Student: The target is an aldehyde-activating protein from Erythrobacteraceae: MSYRSTCHCGTISATVSGDLPAEAMTCNCSICRRKGTVLHFVSSDEAALDAPTDKLGDYTFNKDAIHHHFCMVCGCTPFATGTDPQGNEMVAVNLRCVPECDLDQLKLTTVDGASF

The starting nanobody is: QVQLQESGGGLVQAGGSLRLSCAASGSTSGILIMGWYRQAPGKEREFVAGIFFFGGTNYADSVKGRFTISRDNDTVYLQMNSLKPEDTAVYYCAAGRKGGGFDEGSFQYWGQGTQVTVSS

Backbone model:
């Protein structure tokens, strides 16, 4: 089983191994509150990214290890990438960009990220 | 294979404090969530606290302000202050490779549990 997180125009996407998630995280930090993302994290070996280099936006701020990706054609944010402190790579999948995901059935965990 | 070993449980008087520890060993890379559940005799197992790999936390309403979860590499801790007799339970450490939340099904690995008894 796999599912895809895609931007609206289809230019960038992530294919994720496994079943559709039943849970997701939201964060009240400054960037997440603006983007409205609904996140599910997987290790990078469970996600295959398909994004042409010249169409993949990459926003980082300060020395943040998180790459907030966006489609340079349509602006949608299907995924972000980053590393944990041990250097393990992970992908944050935005479930709003997974068409088969019923967002109303997700159990949401809100993280207090206002001080990040 | 991930193995979880809890420690720090025991008997304490109401109003007291305990600190639980849970050490993860084995194939611990890719653990995205860790947390604590508890089960009192005759009751269903219930969520206590959880922590994501990046440090974000969430707590059951019944323990907010009294309990603090923290993580140092592959060890998770639960600092329990202002303990009440209703906190008496077996406390289970849990770990998962899926990073969306702290429902019981999100955890693939469970410890054997450590008893916490709060006397009045």
């Amino acid at each position: 089983m796999s599912y895809r997180s895609t931007c609206h125009c289809g230019t960038i996407s992530a294919t994720v191994s496994g079943d559709l998630p039943a849970e997701a995280m939201t964060c009240n930090c400054s960037i997440c509150r603006r983007k409205g993302t609904v996140l599910h994290f997987v290790s990078s070996d469970e996600a295959a990214l398909d994004a042409p280099t010249d169409k993949l936006g990459d926003y980082t701020f300060n020395k943040d290890a998180i790459h907030h990706h966006f489609c340079m054609v349509c602006g949608c944010t299907p995924f972000a990438t980053g590393t944990d402190p041990q250097g393990n790579e992970m992908v944050a999948v935005n479930l709003r960009c997974v068409p088969e995901c019923d967002l109303d059935q997700l159990k949401l965990t809100t993280v207090d990220g206002a001080s990040f | 294979q991930v193995q979880l070993q809890e420690s720090g449980g025991g008997l304490v008087q109401a109003g007291g404090s305990l600190r639980l520890s849970c050490a993860a060993s084995g194939s611990t890379s890719g653990i995205l969530i860790m947390g604590w559940y508890r089960q009192a005799p005759g009751k269903e197992r219930e969520f206590v606290a959880g922590i994501f790999f990046f440090g974000g936390t969430n707590y059951a309403d019944s323990v907010k302000g009294r309990f603090t979860i923290s993580r140092d590499n592959d060890t998770v801790y639960l600092q329990m202050n202002s303990l009440k007799p209703e906190d008496t339970a077996v406390y289970y450490c849990a770990a998962g490779r899926k990073g969306g939340g702290f429902d019981e099904g999100s955890f693939q690995y469970w410890g054997q549990g450590t008893q916490v008894t709060v006397s009045s």

How does it sit?

Tutor: Numbering each chain sequentially, CDR2 lays F52, F53 and F54 across target M25, F41, M90 and V111. In CDR3, G99 and G100 hydrogen-bond to the target's backbone, and the following residues gather around target E23. All structures and binding changes here are computed predictions, not measurements. This design is our reference until a candidate beats it.

Student: S29 and G56 graze target N88 and V111, and S106 hydrogen-bonds to target E23. Do S29R, G56S and S106G together affect binding at all?

Tutor: Yes, they greatly weaken predicted binding. No reliable pose emerges, so contacts cannot explain why.

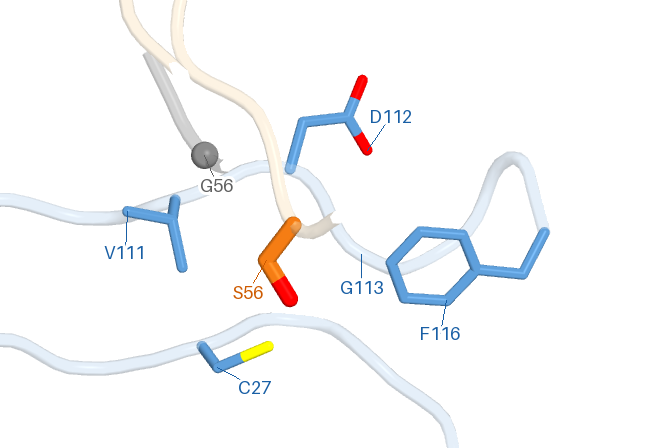
G56S near target V111 and F116, with the old side chain gray, the new orange and target residues blue. Throughout, dashed lines are the polar contacts of just the one model drawn; only those that persist from model to model count as bonds in the text.

Student: N58 rests on target T109, G100 bonds to target M25's backbone, and S106 to target E23. Summarise the consequence of N58G, G100L and S106D.

Tutor: Sharply reduced predicted binding, with no dependable placement. Leucine may crowd the backbone pairing, and aspartate may repel target E23.

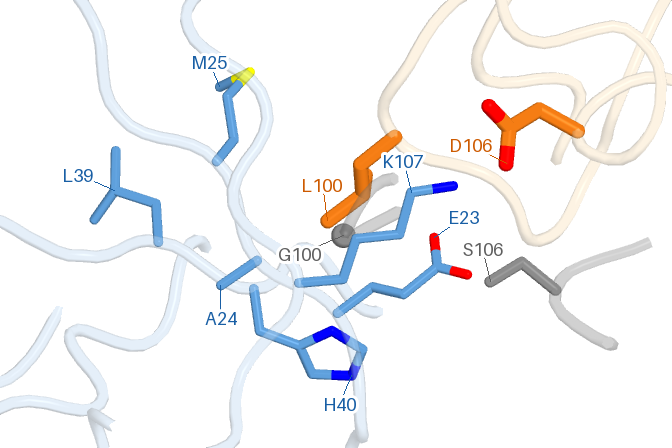
G100L and S106D near target E23, M25 and H40.

Student: F54 lies against target M25, F41, V111 and F116, and N58 against target T109. How does F54T with N58D rate for affinity?

Tutor: Strongly negative, the prediction says. The pose is uncertain, but threonine probably cannot cover the greasy surface that the ring does.

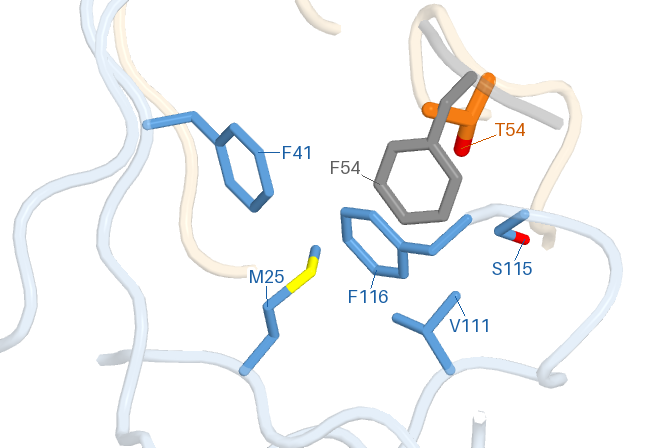
F54T among target M25, F41, V111 and F116.

Student: G56 and T57 skim target V111, and K98 skims target H40 and F41. What is the net effect of G56N, T57D and K98N?

Tutor: A large predicted loss, without a settled pose. Such light contacts explain little, though the CDR2 turn may need glycine's flexibility.

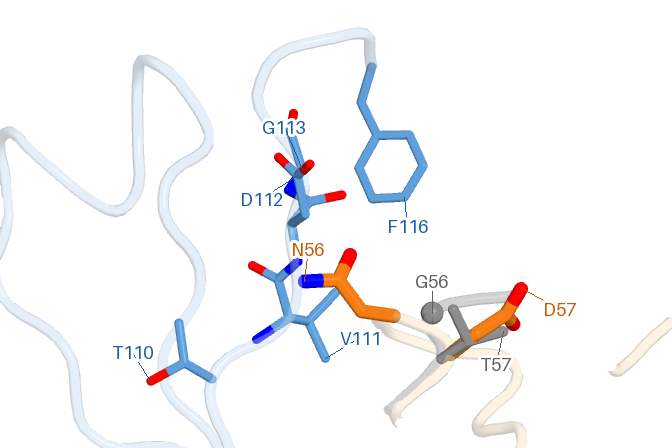
G56N and T57D overlaid on the reference pose, near target T110, V111 and D112.

Student: F53 presses on target F41, D84 and M90, while F102 meets target T109 and E23. Are F53V and F102W bad news?

Tutor: Yes, predicted binding suffers badly, and no convincing complex forms. Valine may be too short, or tryptophan too bulky.

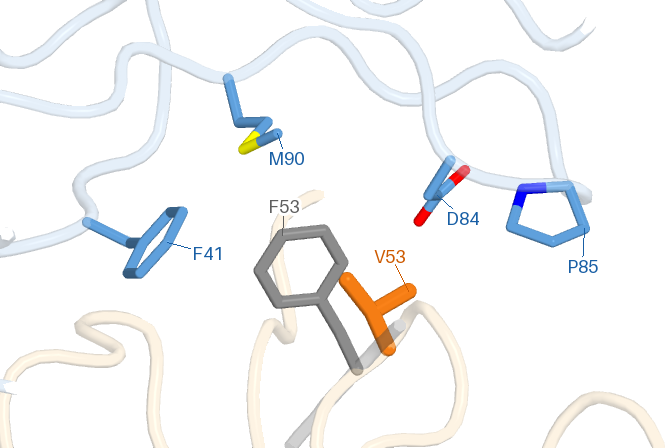
F53V beside target F41, D84 and M90.

Student: F53W enlarges that same ring, and G99K replaces a glycine paired with target F41's backbone. Do they change binding?

Tutor: Yes, it is predicted to be far weaker. Placement is unresolved, but either larger side chain could overcrowd the area around target F41.

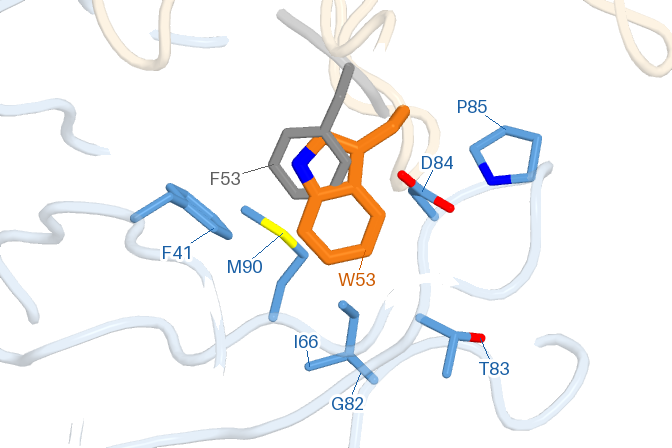
F53W near target F41, I66, D84 and M90.

Student: S29 borders target N88, F54 covers the hydrophobic patch, and F102 leans on target T109. Sum up S29Y, F54R and F102M.

Tutor: Much reduced binding is expected, with no trustworthy pose. Burying arginine's charge is a plausible cause, though not an isolated one.

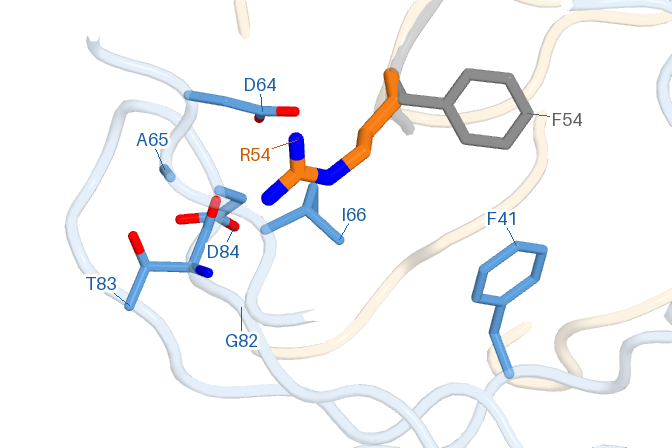
F54R overlaid on the reference pose, near target F41, D64 and D84.

Student: T57 grazes target T110 and V111, G100 pairs with target M25, and D103 salt-bridges target K107 beside E23. Rate T57Y, G100L and D103H.

Tutor: Very negative for predicted affinity. Both candidates carrying G100L lack a clear pose, which suggests limited room there.

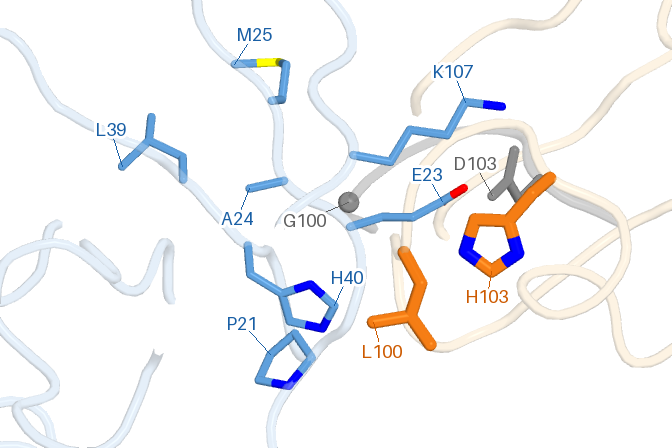
G100L and D103H overlaid on the reference pose, near target E23, M25 and K107.

Student: F52 touches target M25 and V111, while G100 and S106 bond to target M25 and E23. What is the net effect of F52W, G100S and S106G?

Tutor: A net loss in modelled binding. W52 contacts target T109 and V111, and S100 trades its backbone bond for hydrogen bonds to target L39, H40 and F41. G106 releases target E23, and N58 and F102 leave target T109. These losses seem to outweigh new contacts, including R97's salt bridge to target D45.

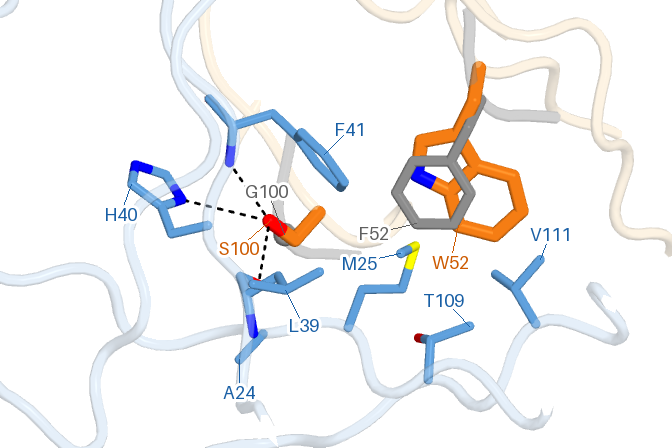
G100S and F52W near target M25, H40, T109 and V111.

Student: G99 and G100 pair with the target's backbone, and F102 sits on target T109. Frankly, are G99Y, G100W and F102Q bad news?

Tutor: Yes, computed binding falls steeply, leaving no credible pose. Two big rings probably keep the backbones apart.

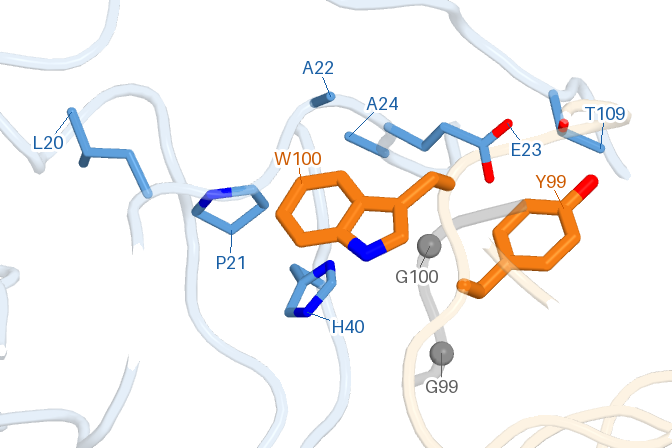
G100W and G99Y overlaid on the reference pose, near target E23, A24 and H40.

Student: K98 brushes target H40 and F41, and D103 lies against target K107 and E23. Do K98S and D103L do anything?

Tutor: Yes, they strengthen predicted binding, and this becomes the reference. S98 only grazes target H40. L103 loses the salt bridge but still touches both target residues and keeps the backbone bond to E23. Removing repulsion from that glutamate may be the benefit, though K98S could contribute.

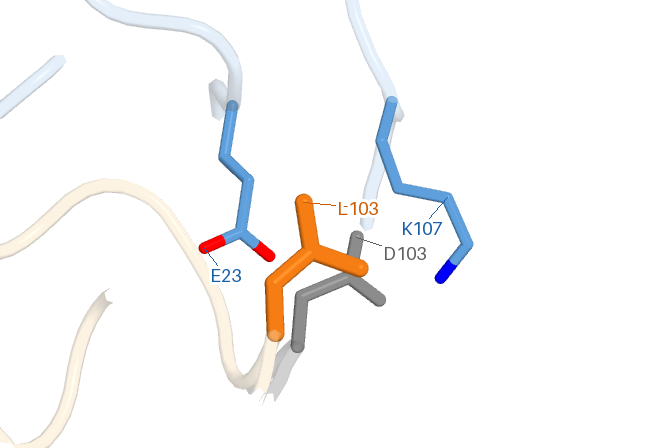
D103L beside target E23 and K107.

Student: Now T28 skims target Q86, G56 skims target V111 and F116, and L103 rests on target E23 and K107. Summarise T28I, G56N and L103H.

Tutor: Greatly reduced predicted binding, with placement uncertain. Both G56N and histidine at 103 appear in earlier losing candidates, so either could be responsible.

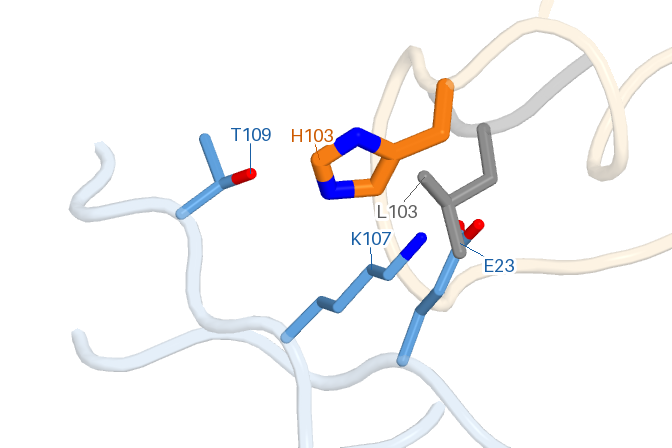
L103H near target E23, K107 and T109.

Student: S29 now hydrogen-bonds to target N88, N58 touches target T109, and S106 bonds to target E23. How do S29T, N58D and S106T rate?

Tutor: Positive for predicted affinity, giving a new reference. T29 loses its bond, while D58 and T106 keep their contacts. F52 gains target F41 and S98 gains target V42, so closer seating may explain it. This also points to F54T as the likelier problem in its earlier pairing with N58D.

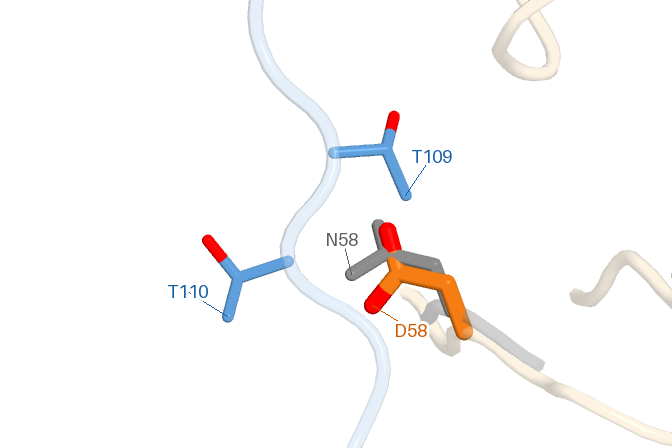
N58D beside target T109 and T110.

Student: T28 and G55 have no lasting contacts here, while F53 meets target F41, D84 and M90. What is the net result of T28S, F53Q and G55Y?

Tutor: A large loss in computed binding. The pose shifts: Q53 keeps only target D84, Y55 settles on target F41, and F54 leaves target M25 and F41. The aromatic cluster appears disrupted.

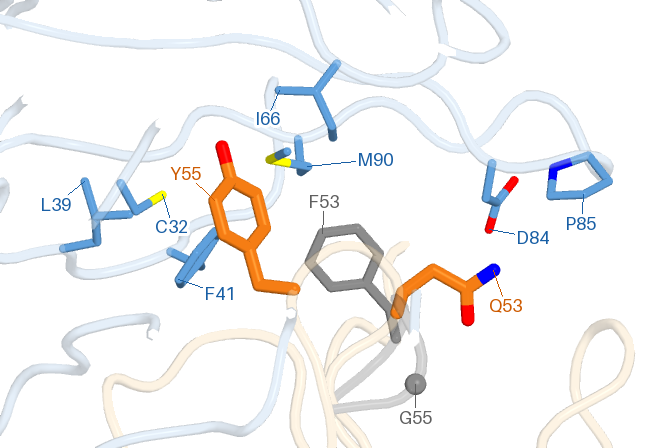
F53Q and G55Y near target F41, D84 and M90.

Student: F52 covers target M25, F41 and V111, G99 pairs with target F41, and L103 touches target E23 and K107. Are F52L, G99T and L103S bad news?

Tutor: Yes, predicted binding suffers. T99 preserves the backbone bond, but L52 reaches only target M25. S103 swaps packing for another hydrogen bond to target E23, while F102 and T106 lose theirs. Smaller side chains at 52 and 103 probably bury less surface.

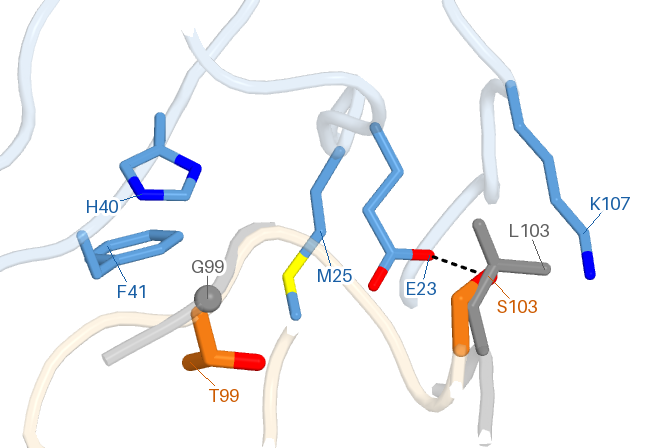
L103S and G99T near target E23, F41 and K107.

Student: T29 grazes target N88, F54 spans the hydrophobic patch, and G99 bonds to target F41. Do T29N, F54A and G99N matter?

Tutor: Yes, they severely weaken modelled binding. As in every candidate replacing F54, no reliable pose remains, which suggests that ring is an anchor.

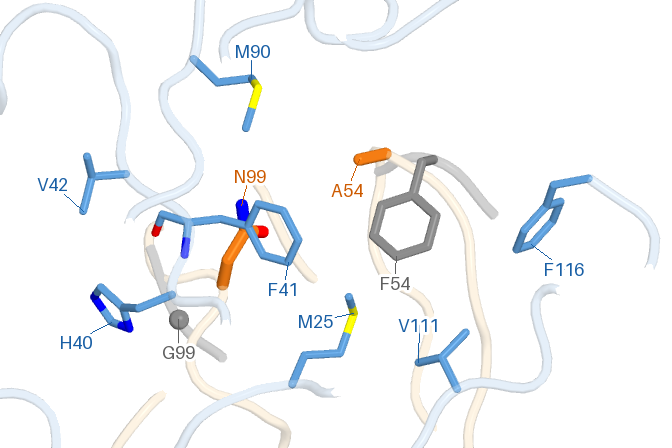
F54A and G99N overlaid on the reference pose, near target M25, F41 and V111.

Student: I31 and G96 make no stable target contact, and T106 bonds to target E23. Summarise I31M, G96A and T106S.

Tutor: Enhanced predicted binding, so all three mutations are kept. M31 and A96 stay off the target, and S106 retains the bond. N73 now rests against target Q86 and R97 hydrogen-bonds to target S43, perhaps through an indirect change in loop shape.

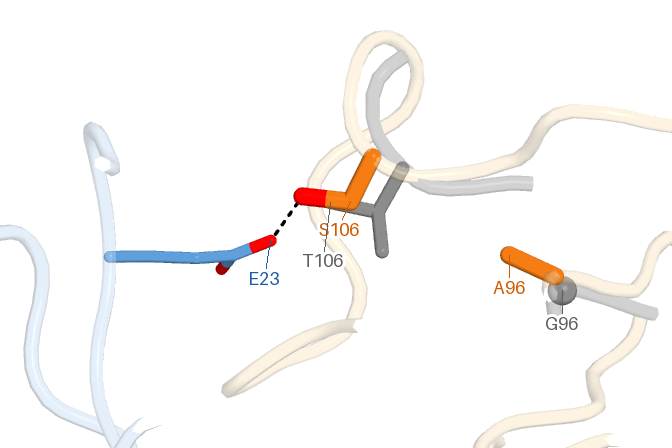
T106S and G96A, with target E23.

Student: Which design is best overall?

Tutor: That one, predicted to bind far better than the start. It carries S29T, I31M, N58D, G96A, K98S and D103L: QVQLQESGGGLVQAGGSLRLSCAASGSTTGMLIMGWYRQAPGKEREFVAGIFFFGGTDYADSVKGRFTISRDNDTVYLQMNSLKPEDTAVYYCAAARSGGGFLEGSFQYWGQGTQVTVSS

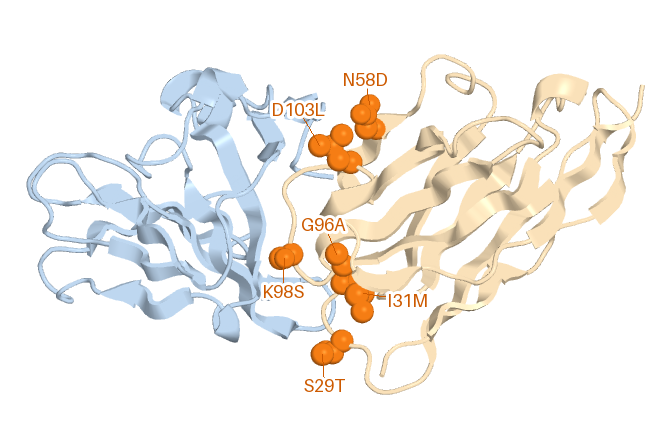
The final complex, with the target pale blue, the binder pale orange and side chains that differ from the start as orange spheres.

Student: So what does this target want from a binder?

Tutor: The predictions favor phenylalanines at binder positions 52, 53 and 54, with L32 alongside, over target M25, F41, M90 and V111. They favor glycines at 99 and 100 for backbone pairing. Around target E23 they prefer F102, leucine at 103 and a small hydroxyl side chain at 106, while R97 supplies a positive charge for target D45 and E46. Because mutations come in groups, individual preferences are inferences, but the pattern argues against replacing the CDR2 rings, adding bulk at 99 or 100, or putting negative charge beside target E23.